The chemical problem at this site was a mixed surface. The target, a bacterial transcriptional accessory protein (possibly just one domain of it), presented aromatic and aliphatic side chains among polar and charged ones, spread over strands and loops. A binder had to cover the greasy parts without burying polar groups that had no partner.

Target sequence: MAFPLDPRDKIETFEFDPRVKTPEDLVTGMELPGIVTNITNFGAFVDIGVHQDGLVHISQLAYRFVKDPNEVVKLHQHVRVKVLEVDRRRHRISLTMKF

Starting 94-residue minibinder: NPPDFSGPPHLVLIEAKKKLTMRSVERIIRKVKELAGGRVRITVMGYTVNLVFTLDDGRIINILVKLRQRQVYVLSNIKEEEHDRVVEALERLL

Predicted structure:
């Protein structure tokens, strides 16, 4: 470390869930840590460590009406998500933050 | 009335066989405009290119290109058969 840290500084780390490495490891209902990688009108893309982002649809971001996903999540934010559906034929992972 | 994004979108991931470049992005834009028309908004953030096509009727095709991962996500609220035609055309291109 090139510079000493202030003792009040905090080091936050993030780790993906080691149970999953690829989309084939996913099971509906799994709760996983993730990182928001992109925000769109349709919701938020989340990296859950399986080499393919899942989508948290805008209706799945919160237990309230969300007009703009930026009201709930930010790019690079650490989140917890639950797997709703994995469509292997379409390469689609559907996630929720409502749990 | 603002566009309704509350229903689940059509979403497909295309894994490109070739390296993705900004020339690939140009080809994607031309192909989508050929098939669906509309105006595109382009946002570049590092190695991610976000393409938002707004069609004449207000429907959206959103294409997220992850250049390093060779991944193209195709989101839309257009009709499923139209979405599938776009995806199929892009699969042949990529």
């Amino acid at each position: 470390m090139a510079f000493p840290l202030d003792p009040r500084d905090k080091i936050e780390t993030f780790e993906f869930d080691p149970r999953v490495k690829t989309p084939e490891d996913l099971v509906t209902g799994m709760e996983l840590p993730g990182i928001v990688t992109n925000i769109t009108n349709f919701g938020a893309f989340v990296d859950i460590g399986v080499h393919q982002d899942g989508l948290v649809h805008i209706s799945q971001l919160a237990y309230r009406f969300v007009k703009d996903p930026n009201e709930v999540v930010k790019l690079h934010q650490h989140v917890r998500v639950k797997v709703l559906e994995v469509d292997r034929r379409r390469h689609r992972i559907s996630l929720t933050m409502k749990f | 009335n603002p566009p309704d994004f509350s229903g689940p979108p059509h979403l497909v991931l295309i894994e490109a066989k070739k390296k993705l470049t900004m020339r690939s992005v140009e080809r994607i834009i031309r192909k989508v405009k050929e098939l669906a028309g509309g105006r595109v908004r382009i946002t570049v953030m590092g190695y991610t290119v976000n393409l938002v096509f707004t069609l004449d009727d207000g429907r959206i095709i959103n294409i997220l290109v992850k250049l390093r991962q060779r991944q193209v996500y195709v989101l839309s609220n257009i009709k499923e058969e139209e979405h599938d035609r776009v995806v199929e055309a892009l699969e042949r291109l990529l």

Every structure and binding outcome here is a prediction, with no affinity measurements behind it.

In the starting model, the binder's N-terminal loop lay by target Phe42 and His57, its first strand ran alongside target Arg90 to Arg92, and its fourth and fifth strands faced target Phe42, Phe45 and Asp53. Each trial made one or two binder substitutions in the parent sequence, meaning the best design up to that point.

## Trial 1: P9V

The predicted effect of P9V on binding, judged against the parent sequence, was an improvement. Binder Pro9, in the N-terminal loop, rested against target Phe42 and His57, and valine kept both neighbors, so the contacts don't explain the gain. Removing proline's ring may have let the loop settle more comfortably. Val9 was carried forward.

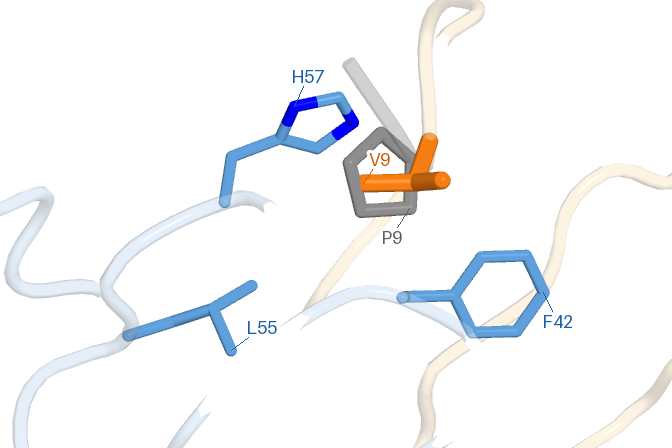
P9V beside target Phe42, Leu55 and His57, with the old side chain gray, the new one orange and target residues blue. The close-ups each come from a single predicted structure, whose polar contacts are dashed; the text follows the consensus of the predictions, so the two can differ.

## Trial 2: F5Y+N77K

The modeling suggested that F5Y+N77K greatly loosened binding. Both positions were in binder loops: Phe5 had lain against target Asn41 and Phe42, and Asn77 against Phe42. The variant could not be placed reliably on the target, and this trial could not separate the added hydroxyl from the added charge. The pair was dropped.

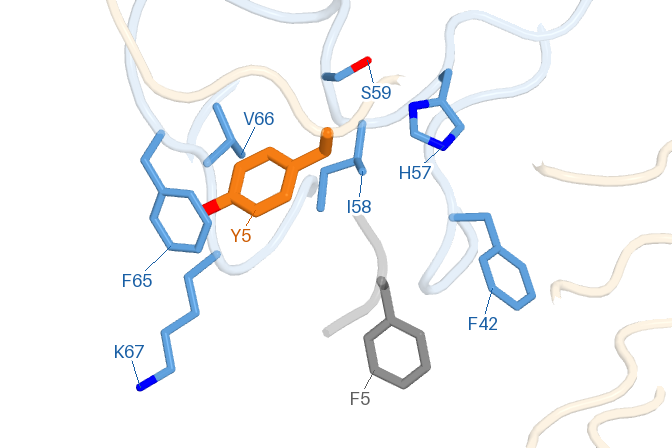
F5Y, with the variant laid onto the earlier pose, near target Phe42, His57, Ile58 and Ser59.

## Trial 3: M45R

Predicted binding by the M45R variant surpassed that of the parent sequence. Binder Met45, on strand 2, touched target Leu75, and so did arginine. Its long aliphatic stem could plausibly stand in for methionine while its charged tip suited the polar surroundings, though this model showed no new contact to account for the gain. Arg45 stayed in.

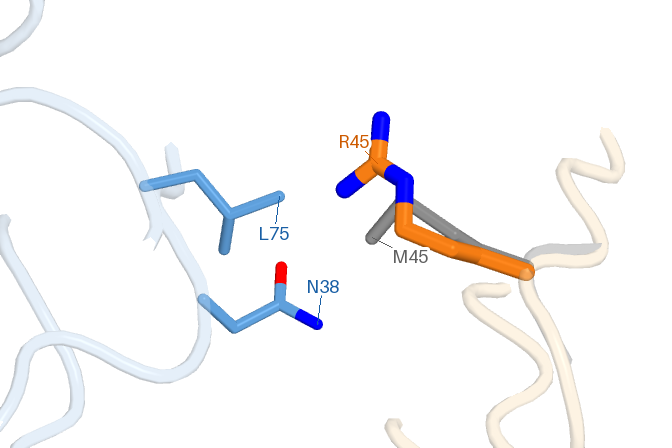
M45R next to target Asn38 and Leu75.

## Trial 4: L11Y

L11Y was predicted to make a much poorer binder. Leu11, on binder strand 1, had nestled against target Phe45, Leu55 and Arg92. Tyrosine gained hydrogen bonds to target Arg92 and the Ile93 backbone but lost Phe45. Binder Asn62 picked up contact with target Phe42, while the backbone hydrogen bond between binder Leu13 and target Arg90 disappeared. The larger ring probably pushed the strand out of position, a cost the new bonds did not repay. Leu11 was retained.

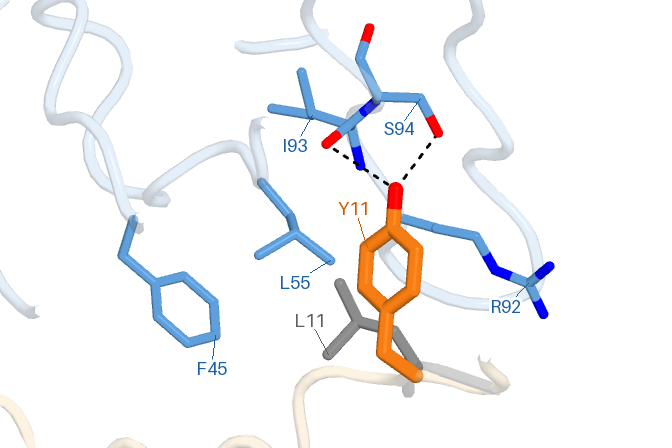
L11Y among target Phe45, Leu55, Arg92 and Ile93.

## Trial 5: N77F

So here's the deal with N77F: it was predicted to bind far worse. Binder Asn77 had touched target Phe42 from its loop, and although pairing two aromatic rings sounds attractive, the variant gave no trustworthy complex. Both replacements tried here were larger than asparagine, so space or loop geometry may have been limiting. Asn77 stayed.

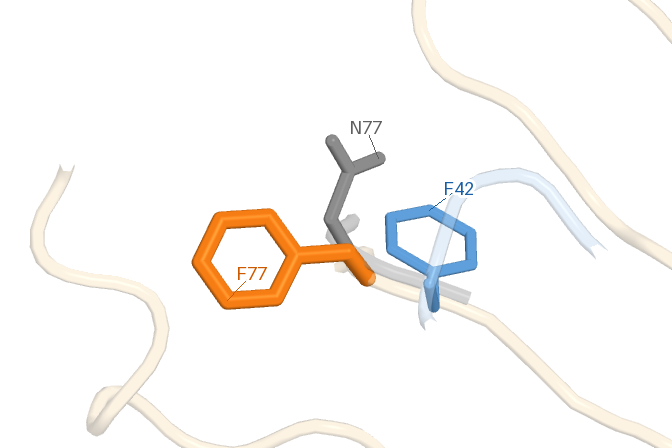
N77F beside target Phe42.

## Trial 6: V9Y

The short version for V9Y: likely better binding. Tyrosine kept the binder loop's contacts with target Phe42 and His57 and also reached Leu55, presumably covering more of the hydrophobic patch. Binder Asn62 gained contact with target Phe42, while the backbone of binder Gly7 lost its hydrogen bond to target His57. Tyr9 joined Arg45 in the parent sequence.

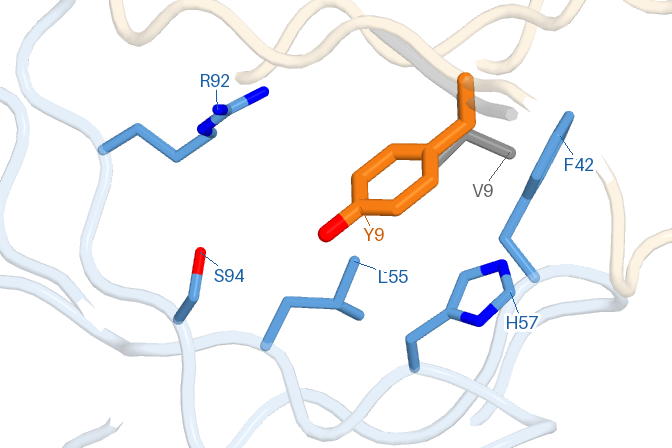
V9Y with target Phe42, Leu55, His57 and Arg92.

## Trial 7: R45Y

The computed effect of R45Y on binding was a large reduction. In the parent's model, binder Arg45 now hydrogen-bonded to the backbone of target Thr37 as well as touching target Leu75. Tyrosine kept the leucine contact, but gave up Thr37 to lean on and hydrogen-bond with target His76. A flexible chain, especially one able to reach that backbone, seemed to suit the spot better than a rigid ring. Arg45 was kept.

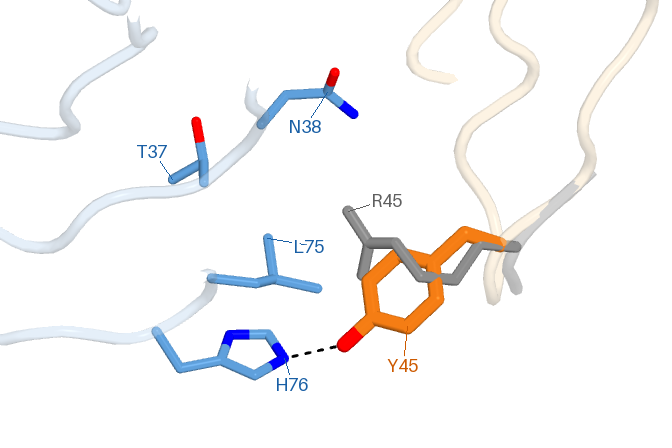
R45Y near target Thr37, Asn38, Leu75 and His76.

## Trial 8: I60V

The modeled complex suggested that I60V loosened binding. Binder Ile60, on strand 4, sat against target Phe42, and valine still reached it. Being one carbon smaller, it probably fitted the ring less snugly, a reminder that keeping a contact need not preserve its quality. The substitution was discarded.

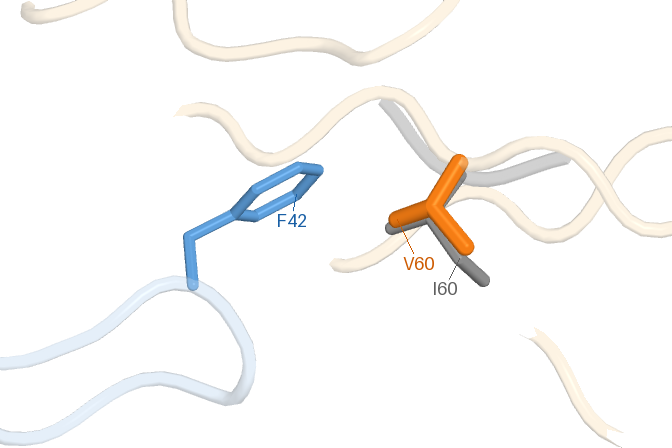
I60V against target Phe42.

## Trial 9: F5Y

Predicted binding by the F5Y variant resembled that of the parent sequence. Tyrosine preserved the binder's contacts with target Asn41 and Phe42 and its backbone hydrogen bond to His57, and added a hydrogen bond to Asn41. That bond may merely have replaced one to water. Phe5 stayed, and the result pointed to N77K as the likelier culprit in trial 2, although the parent had changed since then.

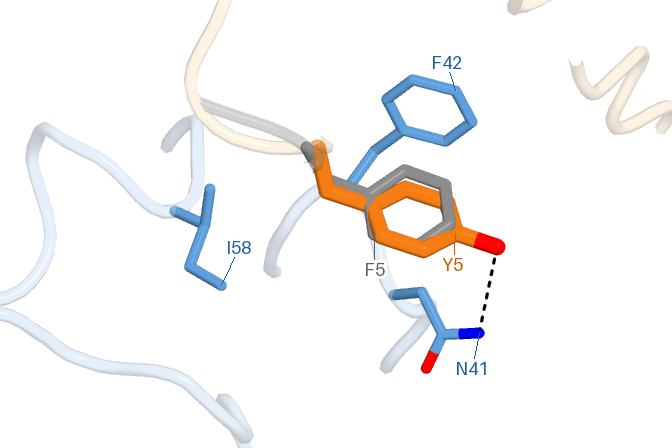
F5Y beside target Asn41, Phe42 and Ile58.

## Trial 10: L75K

Against the parent sequence, L75K was predicted to leave a far poorer binder. The binder's own Leu75, on strand 5, had touched both target Phe42 and Phe45. With lysine there, no dependable binding arrangement emerged. Burying a charge by those rings would likely have carried a steep desolvation cost, and the leucine was retained.

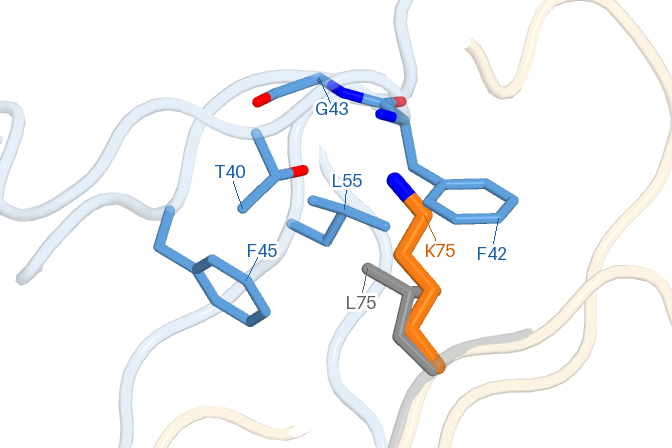
L75K, with the variant laid onto the earlier pose, near target Thr40, Phe42, Phe45 and Leu55.

## Trial 11: L64V

As for L64V, it was expected to bind the target less well. Binder Leu64, on strand 4, spanned target Asn38 and Phe45, whereas valine touched only Phe45. Valine is comfortable in strands, but it apparently lacked the reach needed here, so Leu64 remained.

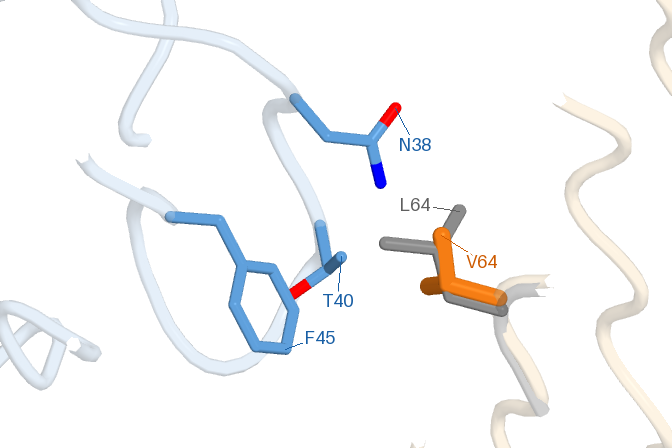
L64V near target Asn38, Thr40 and Phe45.

## Trial 12: E15F+N62E

The short version for E15F+N62E: likely better binding. On binder strand 1, Glu15 had only grazed target His91, while phenylalanine settled against it. On strand 4, Glu62 kept asparagine's contacts with target Thr40 and Phe42 and added hydrogen bonds to the backbone and side chain of Asn41. Binder Leu75 also gained contact with target Thr40. Ring packing and a longer hydrogen-bond acceptor were both plausible contributors, but neither was tested alone. Both were carried forward.

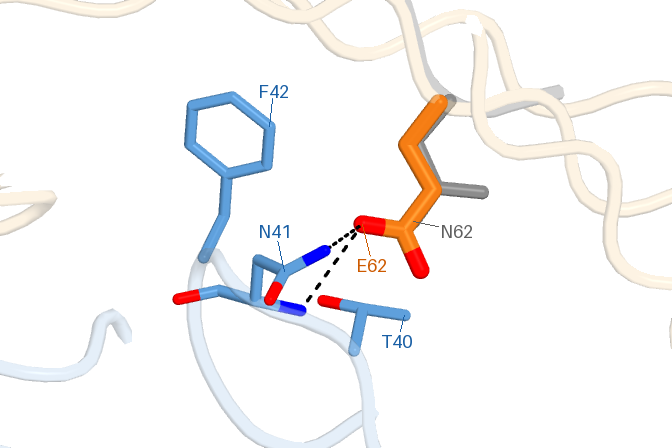
N62E beside target Thr40, Asn41 and Phe42.

## Trial 13: T48V

The predicted effect of T48V on binding was neutral. Binder Thr48, on strand 3, only brushed target Asn38, and the similarly shaped valine did the same. So far out on the rim, exchanging a hydroxyl for a methyl probably mattered little. Thr48 was left in place.

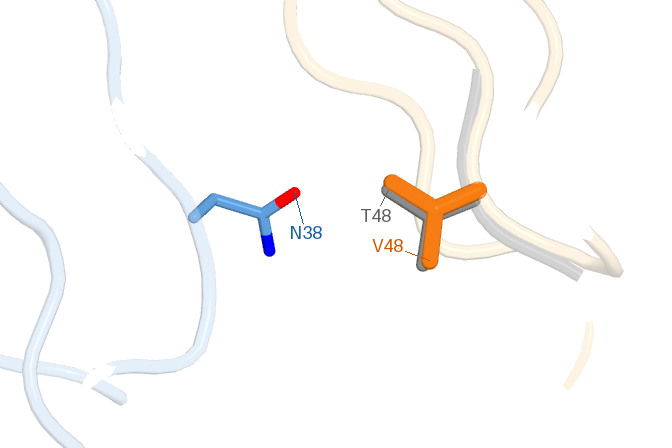
T48V near target Asn38.

## Trial 14: Y9V

The modeled complex suggested that the reversion Y9V left binding essentially unchanged. Valine lost target Leu55 but kept Phe42 and His57. Its backbone hydrogen-bonded to target Arg92, and binder Gly7 regained its bond to His57. Meanwhile, binder Glu62 lost target Phe42 and binder Leu75 lost target Thr40. These changes may have canceled out, and tyrosine's earlier advantage seemed to depend on the surrounding sequence. Tyr9 stayed.

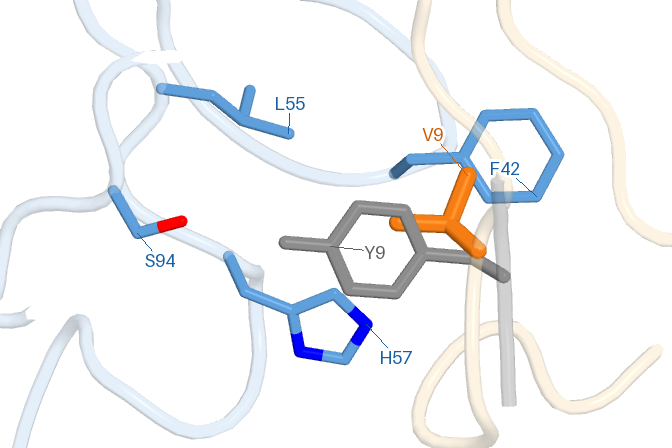
Y9V with target Phe42, Leu55, His57 and Ser94.

## Trial 15: S6T

Computed binding by the S6T variant was about level with the parent sequence. Binder Ser6, in the N-terminal loop, skimmed target His57, Ile58 and Ser59. Threonine was just as loosely engaged, with target Phe65 replacing Ser59 as a neighbor. The extra methyl apparently found little to grip and was not adopted.

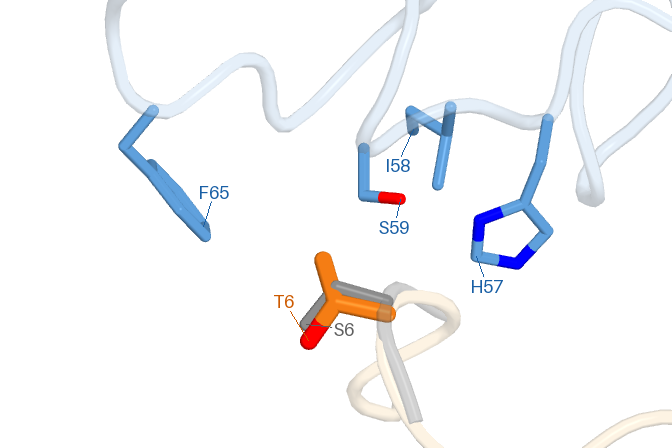
S6T near target His57, Ile58, Ser59 and Phe65.

## Trial 16: Y9V+L11A

Y9V+L11A was predicted to make a poorer binder than the parent sequence. Binder Val9 again lost target Leu55, and Ala11 lost both Phe45 and Leu55, keeping only Arg92. Binder Gly7 recovered its bond to target His57, but binder Tyr73 no longer rested against target Asp53. Since Y9V alone had been neutral in this parent, L11A was the likely cause, at least alongside valine, leaving the hydrophobic patch underfilled. Neither was kept.

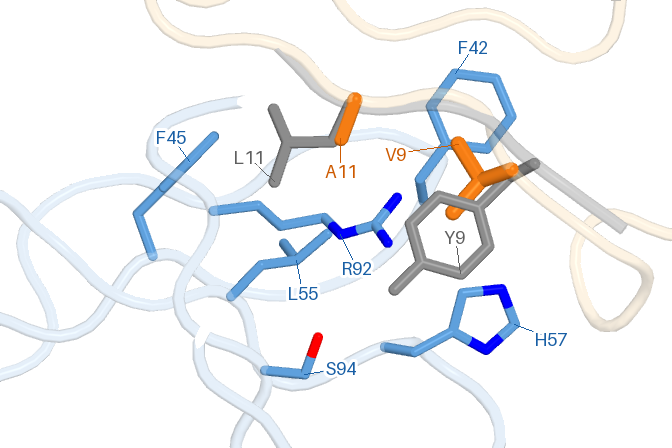
Y9V+L11A among target Phe42, Phe45, Leu55, His57 and Arg92.

## Trial 17: R45L+E62R

Here's the deal with R45L+E62R: predicted binding was far worse, and the variant had no credible placement. Leucine could not supply binder Arg45's hydrogen bond to the target Thr37 backbone. Arginine at binder position 62 reversed the charge and replaced the acceptor facing target Asn41 with a bulky donor. Either could have done the damage, and both were dropped.

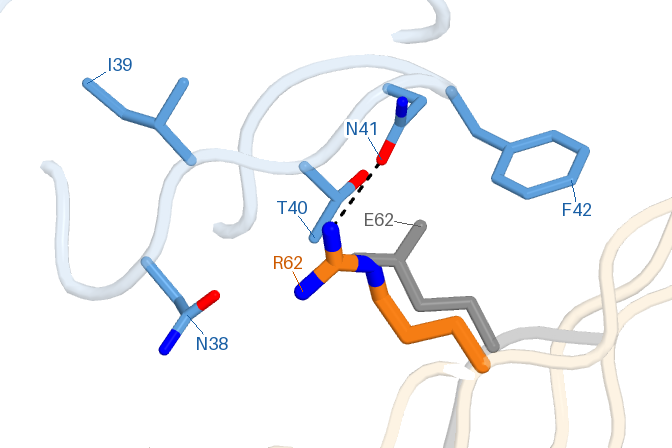
E62R near target Asn38, Thr40, Asn41 and Phe42.

## Trial 18: L13A

The short version for L13A: likely much worse binding. Binder Leu13, on strand 1, had lain against target Gln52 and His91 while pairing backbone to backbone with Arg90. The alanine variant yielded no reliable complex. Alanine has the same backbone groups, which suggested that leucine's side chain was needed to seat the strand. Leu13 remained.

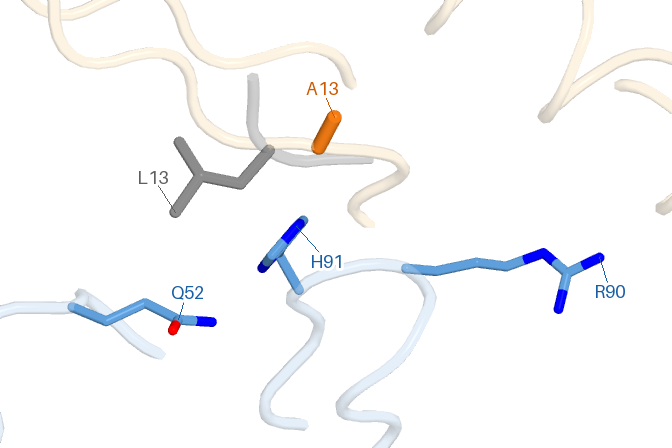
L13A beside target Gln52, Arg90 and His91.

## Trial 19: Y73N

The predicted effect of Y73N on binding was a steep reduction. Binder Tyr73, on strand 5, had covered target Phe45 and Asp53 and hydrogen-bonded to the Asp53 backbone. Asparagine kept only Phe45, and binder Tyr9's new contact and hydrogen bond with target Arg92 did not compensate. The short amide probably could not span the ring and the backbone as tyrosine had. Tyr73 was retained.

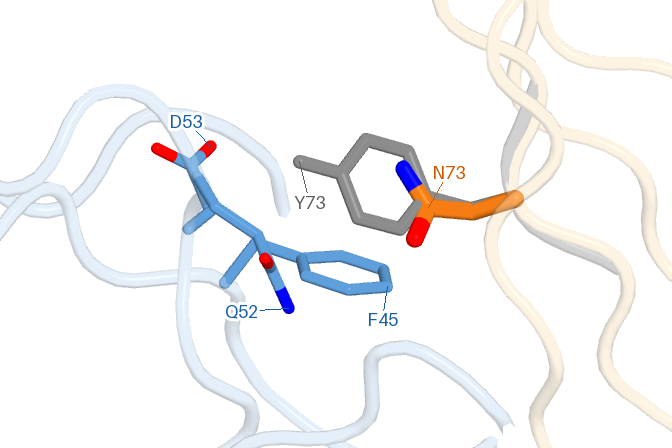
Y73N near target Phe45, Gln52 and Asp53.

## What the predictions favor

The best design came from trial 12 and differed from the start by P9Y+E15F+M45R+N62E. Its interface was modeled with confidence, and it was predicted to bind far better than the starting sequence.

Final sequence: NPPDFSGPYHLVLIFAKKKLTMRSVERIIRKVKELAGGRVRITVRGYTVNLVFTLDDGRIIEILVKLRQRQVYVLSNIKEEEHDRVVEALERLL

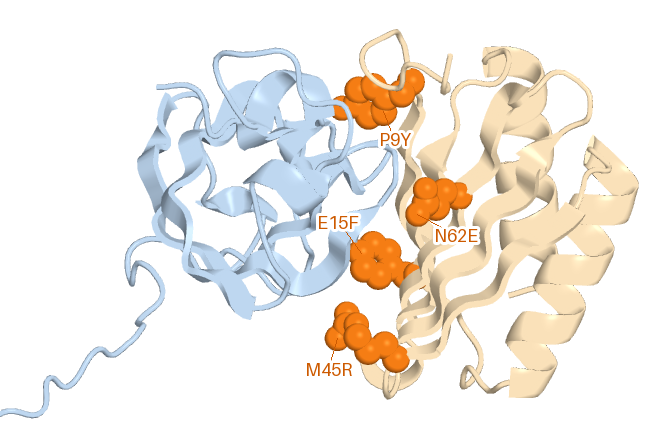
The final complex, with the target pale blue, the binder pale orange and side chains that differ from the start as orange spheres.

The predictions favored well-fitted hydrophobic cover over target Phe42, Phe45 and Leu55, supplied by binder Leu11, Ile60, Leu64 and Leu75. Tyrosine or valine served at binder position 9, and either phenylalanine or tyrosine at position 5. Binder Leu13 appeared to anchor the strand beside target Arg90 and His91, while Tyr73 combined a ring against target Phe45 with a hydrogen bond to the Asp53 backbone.

Around that core, the models favored long polar side chains with a partner in reach: binder Arg45 by the target Thr37 backbone, and Glu62 by target Asn41, the latter supported only together with Phe15 on target His91. Salt bridges from binder Lys66 to target Asp53 and from binder Glu80 to target Arg90 were present but untested. Binder positions 6 and 48 tolerated conservative swaps.

On the binder, the predictions argued against shrinking positions 11, 13, 60, 64 or 73, putting a bulky ring at 11, 45 or 77, or placing a charge at 75. They also warned against trading a snug hydrophobic fit for an extra hydrogen bond.